# Substitutions in a minibinder against a DUF4806 domain-containing protein

The target is a DUF4806 domain-containing protein from the melanogaster group, possibly a single domain of it.

Target sequence: MEKRSERIRQRLRAAQLEENTKQAASNMALVNKVLLGGKAKNVPEDEAFPVSSDKDLVALELKISESEESKKRYIKAVTKLLKRNNLSKTIKSVMAEQLLCAYNISGRNGRKALKSFPQFFSVLIDCIGSLVGQQAAERALSHALGCVKNNANKKKKKTM

Starting minibinder: SKAELMARGERAAEEFQALQIRAYLEEGPMTEEEFHIRHPEHVSGFMEELRELRKRIRAVEAEEAQ

Every structure and binding outcome here is a computed prediction, and none is an experimental measurement.

## 1. Position 53

The first candidate substitutes L to F at position 53, and predicted binding is far weaker. Binder L53, in helix 3, rests against target L35, whereas the variant yields no reliable model of the complex. Both side chains are hydrophobic, so the rigid ring's size or shape is the likely problem.

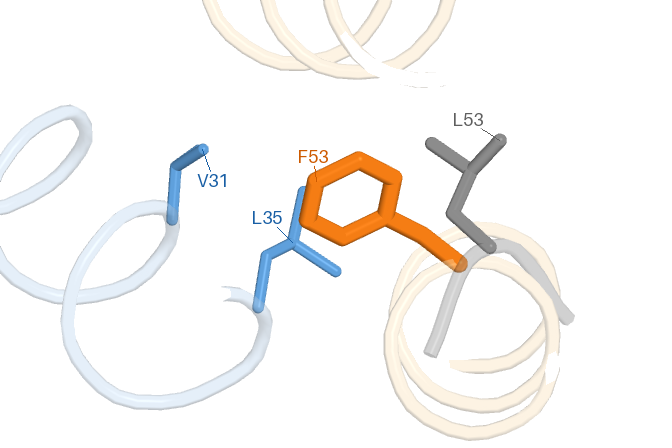
L to F at position 53, overlaid on the earlier pose near target V31 and L35, with the old side chain gray, the new one orange and target residues blue. Each close-up shows one of several predicted models, with close polar atoms joined by dashes; some don't hold up in repeat predictions, and the text doesn't count them.

## 2. Position 33

Substituting E to Y at position 33 is predicted to improve binding. In helix 2, binder E33 forms a salt bridge with target K112 but also lies near the like-charged target D54. Y33 gives up both interactions and packs against D54. Binder H36 gains contacts with target V58, E61 and the S116 backbone, while binder I37 and R54 lose some of theirs. These mixed changes point to no single cause. Y33 is carried forward.

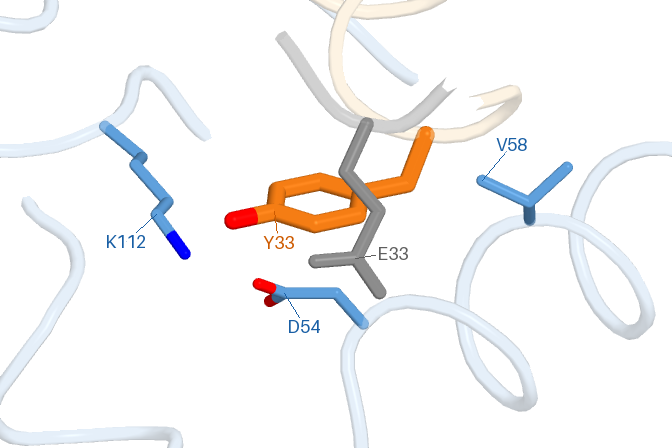
E to Y at position 33, with target D54, V58 and K112.

## 3. Position 51

With R to K at position 51, the candidate scores below the best design so far. Binder R51, in helix 3, hydrogen bonds to the backbone of target S65 and lies against S65 and E66. K51 only grazes this patch, and contacts around binder Y33, H36 and R54 rearrange. Since the positive charge is preserved, arginine's reach and hydrogen-bonding geometry appear to matter.

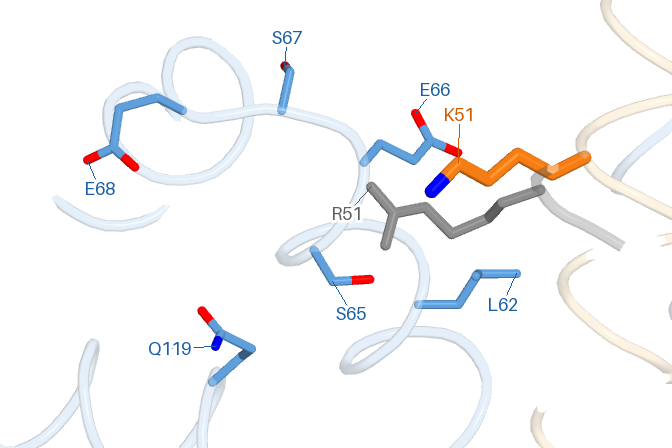
R to K at position 51, with surrounding target residues including S65, E66 and S67.

## 4. Positions 47 and 53

Combining M to L at position 47 with L to F at position 53 is predicted to impair binding severely. Binder M47, in helix 3, contacts target L30, L62 and S65, and binder L53 contacts target L35. The variant has no dependable pose. F53 alone was already highly damaging, so the effect of L47 cannot be judged.

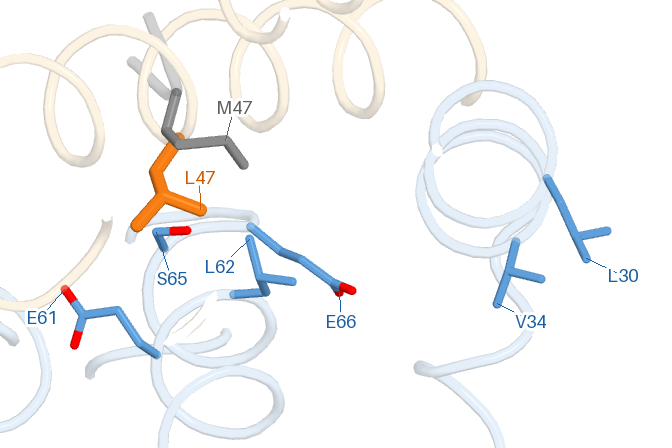
M to L at position 47, with nearby target residues including L30, L62 and S65.

## 5. Position 50

Substituting L to M at position 50 makes predicted binding much weaker. Binder L50 extends from helix 3 onto a hydrophobic patch of target L30, V31 and V34. With M50, the complex cannot be modelled with confidence. Methionine is also nonpolar but is longer and unbranched, which suggests that the patch selects for leucine's shape.

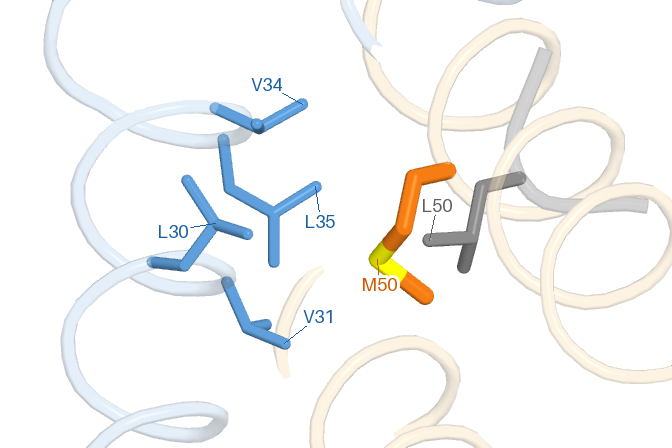
L to M at position 50, with target L30, V31, V34 and L35.

## 6. Position 54

The substitution R to Y at position 54 is predicted to diminish binding sharply. Binder R54, in helix 3, hydrogen bonds to the backbone of target V34 and packs against V34 and S67. No reliable pose emerges for Y54. V34 lies near the end of a target helix, where free carbonyls can accept hydrogen bonds, and tyrosine probably cannot reach that backbone as flexible arginine does.

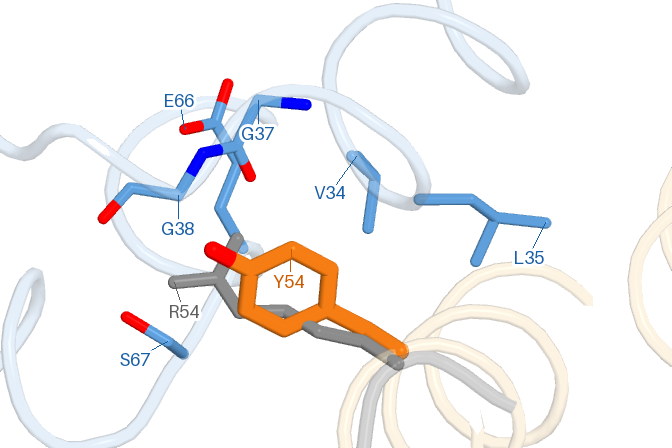
R to Y at position 54, overlaid on the earlier pose near target V34, G37 and S67.

## 7. Position 54

For R to T at position 54, predicted binding is greatly reduced. The placement of the binder is again uncertain. Threonine is probably too short to reproduce arginine's contacts with target V34 and S67. The loss with both a large and a small neutral residue suggests a need for arginine's long, charged hydrogen-bond donor.

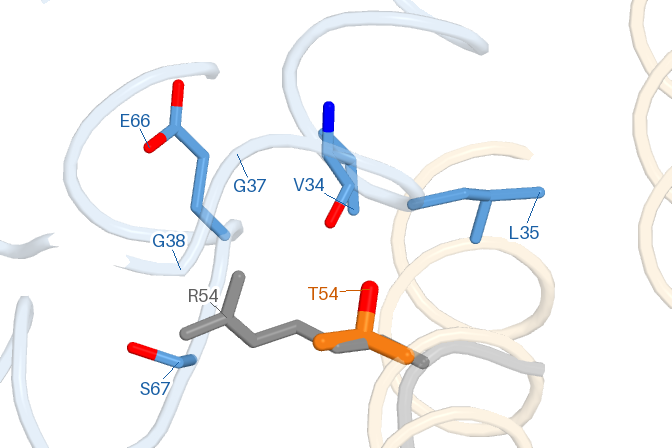
R to T at position 54, overlaid on the earlier pose near target V34, G37 and S67.

## 8. Position 32

The candidate with E to N at position 32 scores above the best design so far. Binder E32, in helix 2, makes only marginal contact with target Q23, S26 and N27, and N32 merely brushes Q23. Binder H36 also loses its hydrogen bond to the target S116 backbone. The substitution removes a negative charge at the interface edge, but the contacts do not explain the gain. N32 is kept alongside Y33.

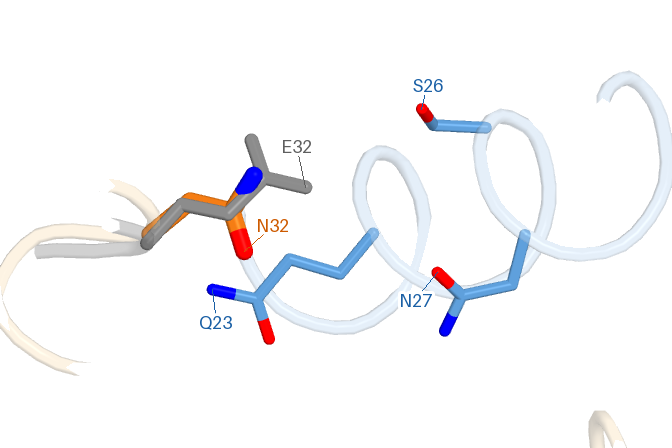
E to N at position 32, with target Q23, S26 and N27.

## 9. Position 24

After Y to Q at position 24, predicted binding is essentially unchanged. Binder Y24, in helix 1, packs against target Q16. The glutamine keeps that contact and adds hydrogen bonds to target Q16, N20 and Q23. These may bring little net benefit because polar groups must give up bonds to water to form them. Y24 stays.

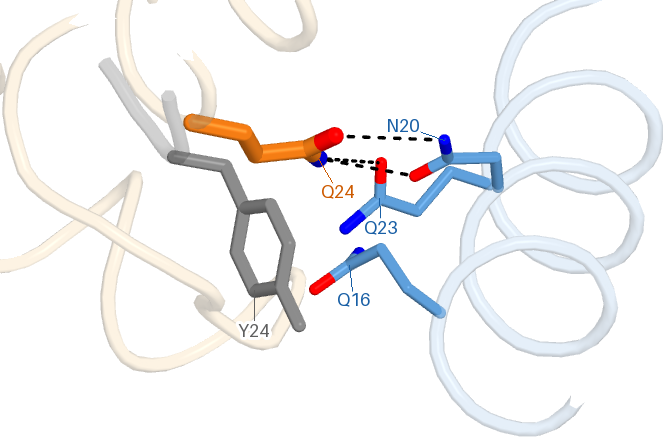
Y to Q at position 24, with target Q16, N20 and Q23.

## 10. Position 13

Substituting A to G at position 13 leaves predicted binding about the same. Binder A13, in helix 1, sits against target N27, while G13 is only just in contact with N27 and V31. Binder L53 also loses its contact with target L35. The alanine methyl group seems to contribute little, and A13 remains in the design.

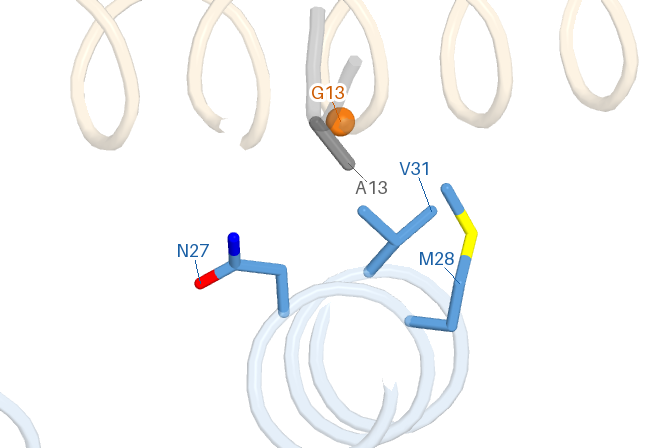
A to G at position 13, with target N27, M28 and V31.

## 11. Positions 16 and 53

Together, F to H at position 16 and L to Y at position 53 are predicted to impair binding strongly. Binder F16, in helix 1, lies against target N27, and binder L53 is next to target L35. The variant gives no trustworthy pose. Y53 resembles the poorly tolerated F53, but neither substitution is tested alone, so H16 may also contribute.

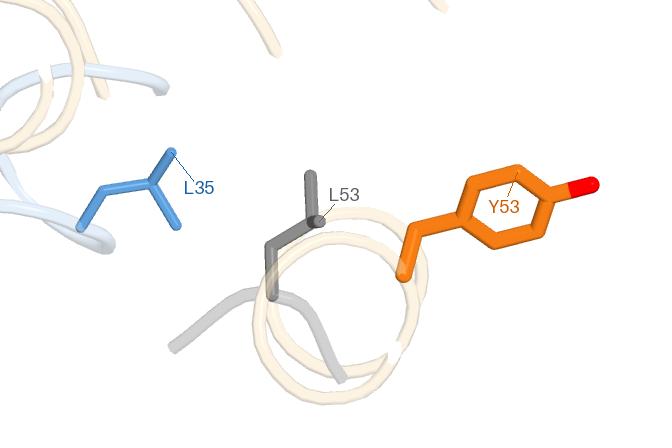
L to Y at position 53, overlaid on the earlier pose near target L35.

## 12. Position 9

With G to F at position 9, predicted binding is far weaker. Binder G9, in helix 1, faces target V31 and L35 with minimal contact, and the F9 variant cannot be placed reliably. The apparent gap probably cannot hold a ring: glycine may be what lets the helices approach closely.

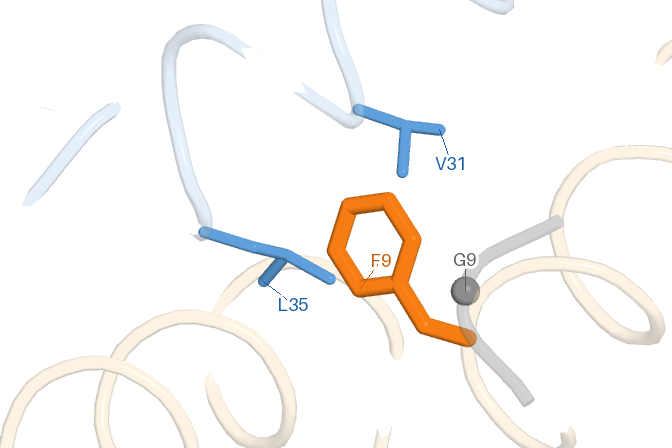
G to F at position 9, overlaid on the earlier pose near target V31 and L35.

## 13. Position 53

The substitution L to F at position 53, now in the design carrying N32 and Y33, scores far below the best design so far. As in the first candidate, leucine's contact with target L35 gives way to an unresolved pose. The recurrence supports the inference that this site cannot accommodate an aromatic ring.

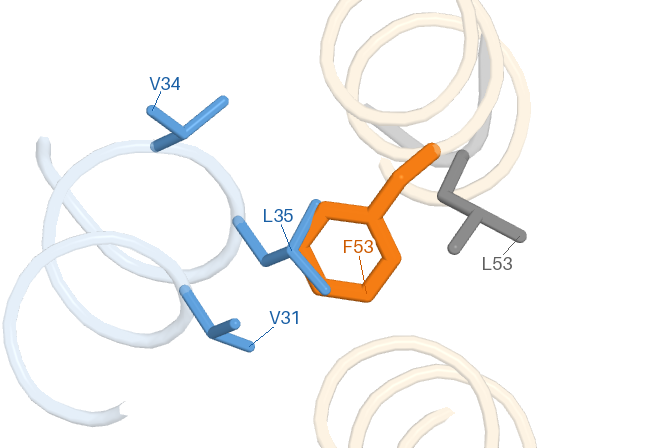
L to F at position 53, overlaid on the earlier pose near target V31, V34 and L35.

## 14. Positions 25 and 33

Pairing L to E at position 25 with Y to E at position 33 is predicted to boost binding greatly. Binder position 25, in helix 1, has no consistent target contact before or after. Binder Y33 packs against target K55 and V58, and the restored E33 contacts both of these and D54. Binder Q20 gains a hydrogen bond to target Q23, while binder I37 gains packing with target K112 and a backbone hydrogen bond to S116.

Glutamate may suit the nearby positive K55, yet tyrosine was favored here earlier, so the preference may depend on context. An indirect effect of E25 is also possible, and neither substitution can be credited alone. Both are carried forward with N32.

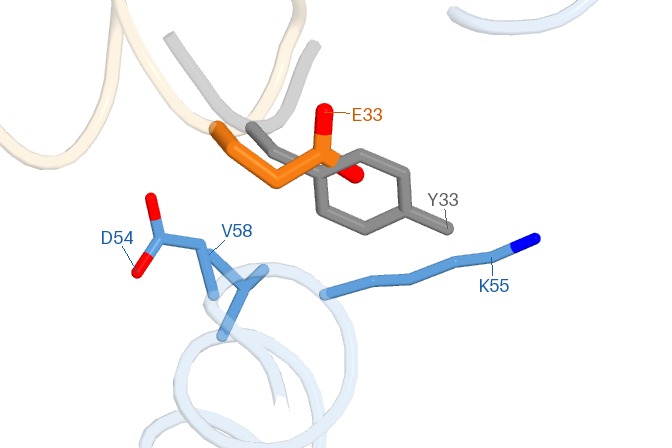
Y to E at position 33, with target D54, K55 and V58.

## 15. Position 51

Substituting R to E at position 51 leaves predicted binding much reduced. Binder R51 hydrogen bonds to the target S65 backbone and lies along S65, E66 and S67, whereas E51 has only a faint contact with E66. Binder R54 also loses its hydrogen bond to target V34 and its contact with S67. Charge repulsion from E66 may contribute, and the smaller loss with lysine suggests that both charge and geometry count.

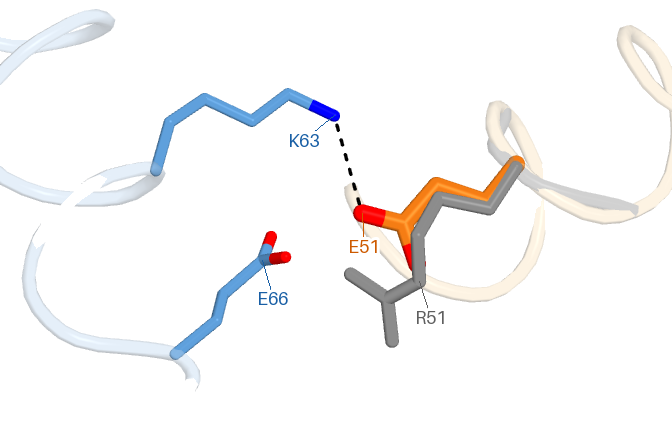
R to E at position 51, with target K63 and E66 and the old binder overlaid on the new pose.

## 16. Position 40

The substitution P to L at position 40 is predicted to diminish binding substantially. Binder P40, at the start of helix 3, rests on target S116. L40 keeps this contact and reaches target P118, but the hydrogen bonds from binder Q20 to target Q23 and from binder I37 to target S116 disappear. Proline's rigidity may hold the junction of helices 2 and 3 in a shape that supports these contacts.

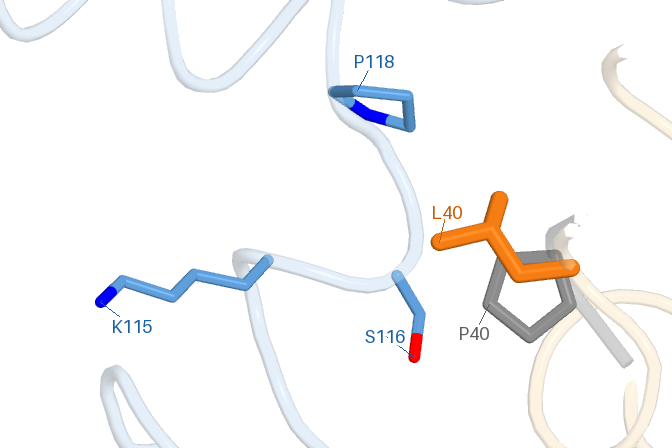
P to L at position 40, with target K115, S116 and P118.

## 17. Position 47

With M to R at position 47, the candidate scores far below the best design so far. Binder M47 packs among target L30, L62 and S65, while R47 hardly reaches L30. The pose shifts, binder E33 loses contact with target D54 and K55, and binder Q20 loses its hydrogen bond to target Q23. A charged group is probably costly to bury between the two target leucines.

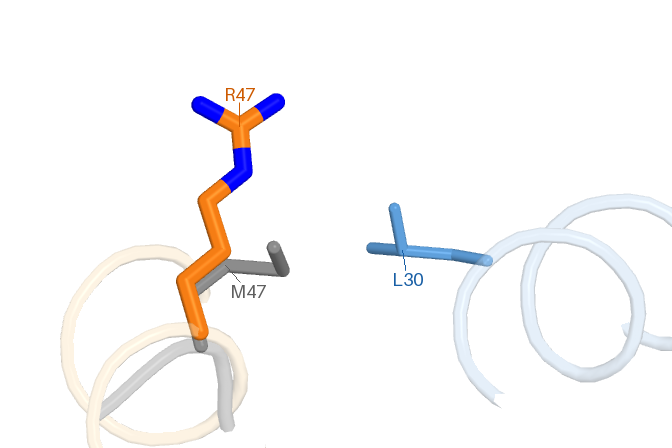
M to R at position 47, with target L30 and the old binder overlaid on the new pose.

## The final design

The best design overall is candidate 14. It differs from the start by L to E at position 25 and E to N at position 32, with position 33 back at its original glutamate. Its predicted binding is far stronger than that of the starting design, and its interface is modelled with confidence.

Final sequence: SKAELMARGERAAEEFQALQIRAYEEEGPMTNEEFHIRHPEHVSGFMEELRELRKRIRAVEAEEAQ

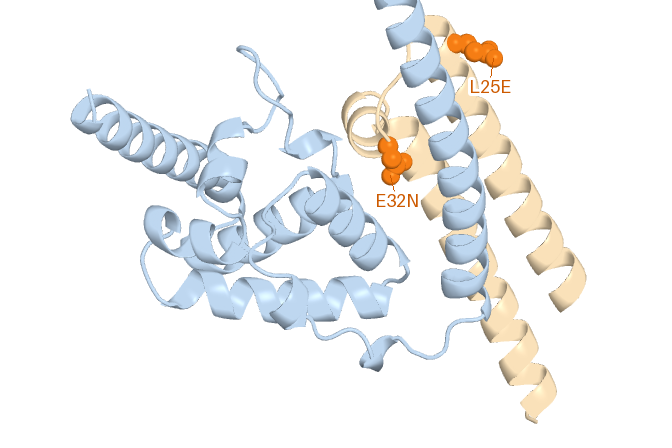
The final complex, with the target pale blue, the binder pale orange and side chains that differ from the start as orange spheres.

## What the predictions favor

The predictions favor a closely fitted hydrophobic core, with binder M47, L50 and L53 covering target L30, V31, V34, L35 and L62. Beside it, they favor arginines at binder positions 51 and 54, which hydrogen bond to the backbone of target S65 and V34. They also favor glycine at position 9 and proline at position 40, probably for clearance and backbone shape.

The polar margins allow more variation. Binder positions 13 and 24 accept glycine and glutamine without predicted benefit, and position 32 favors asparagine over glutamate. Glutamates at positions 25 and 33 are favored as a pair, although their separate contributions are unknown.

The models argue against aromatic rings at binder positions 9 and 53, methionine at 50, arginine at 47, leucine at 40 and the tested replacements for either interface arginine. At the core of this site, even chemically similar substitutions are predicted to weaken binding.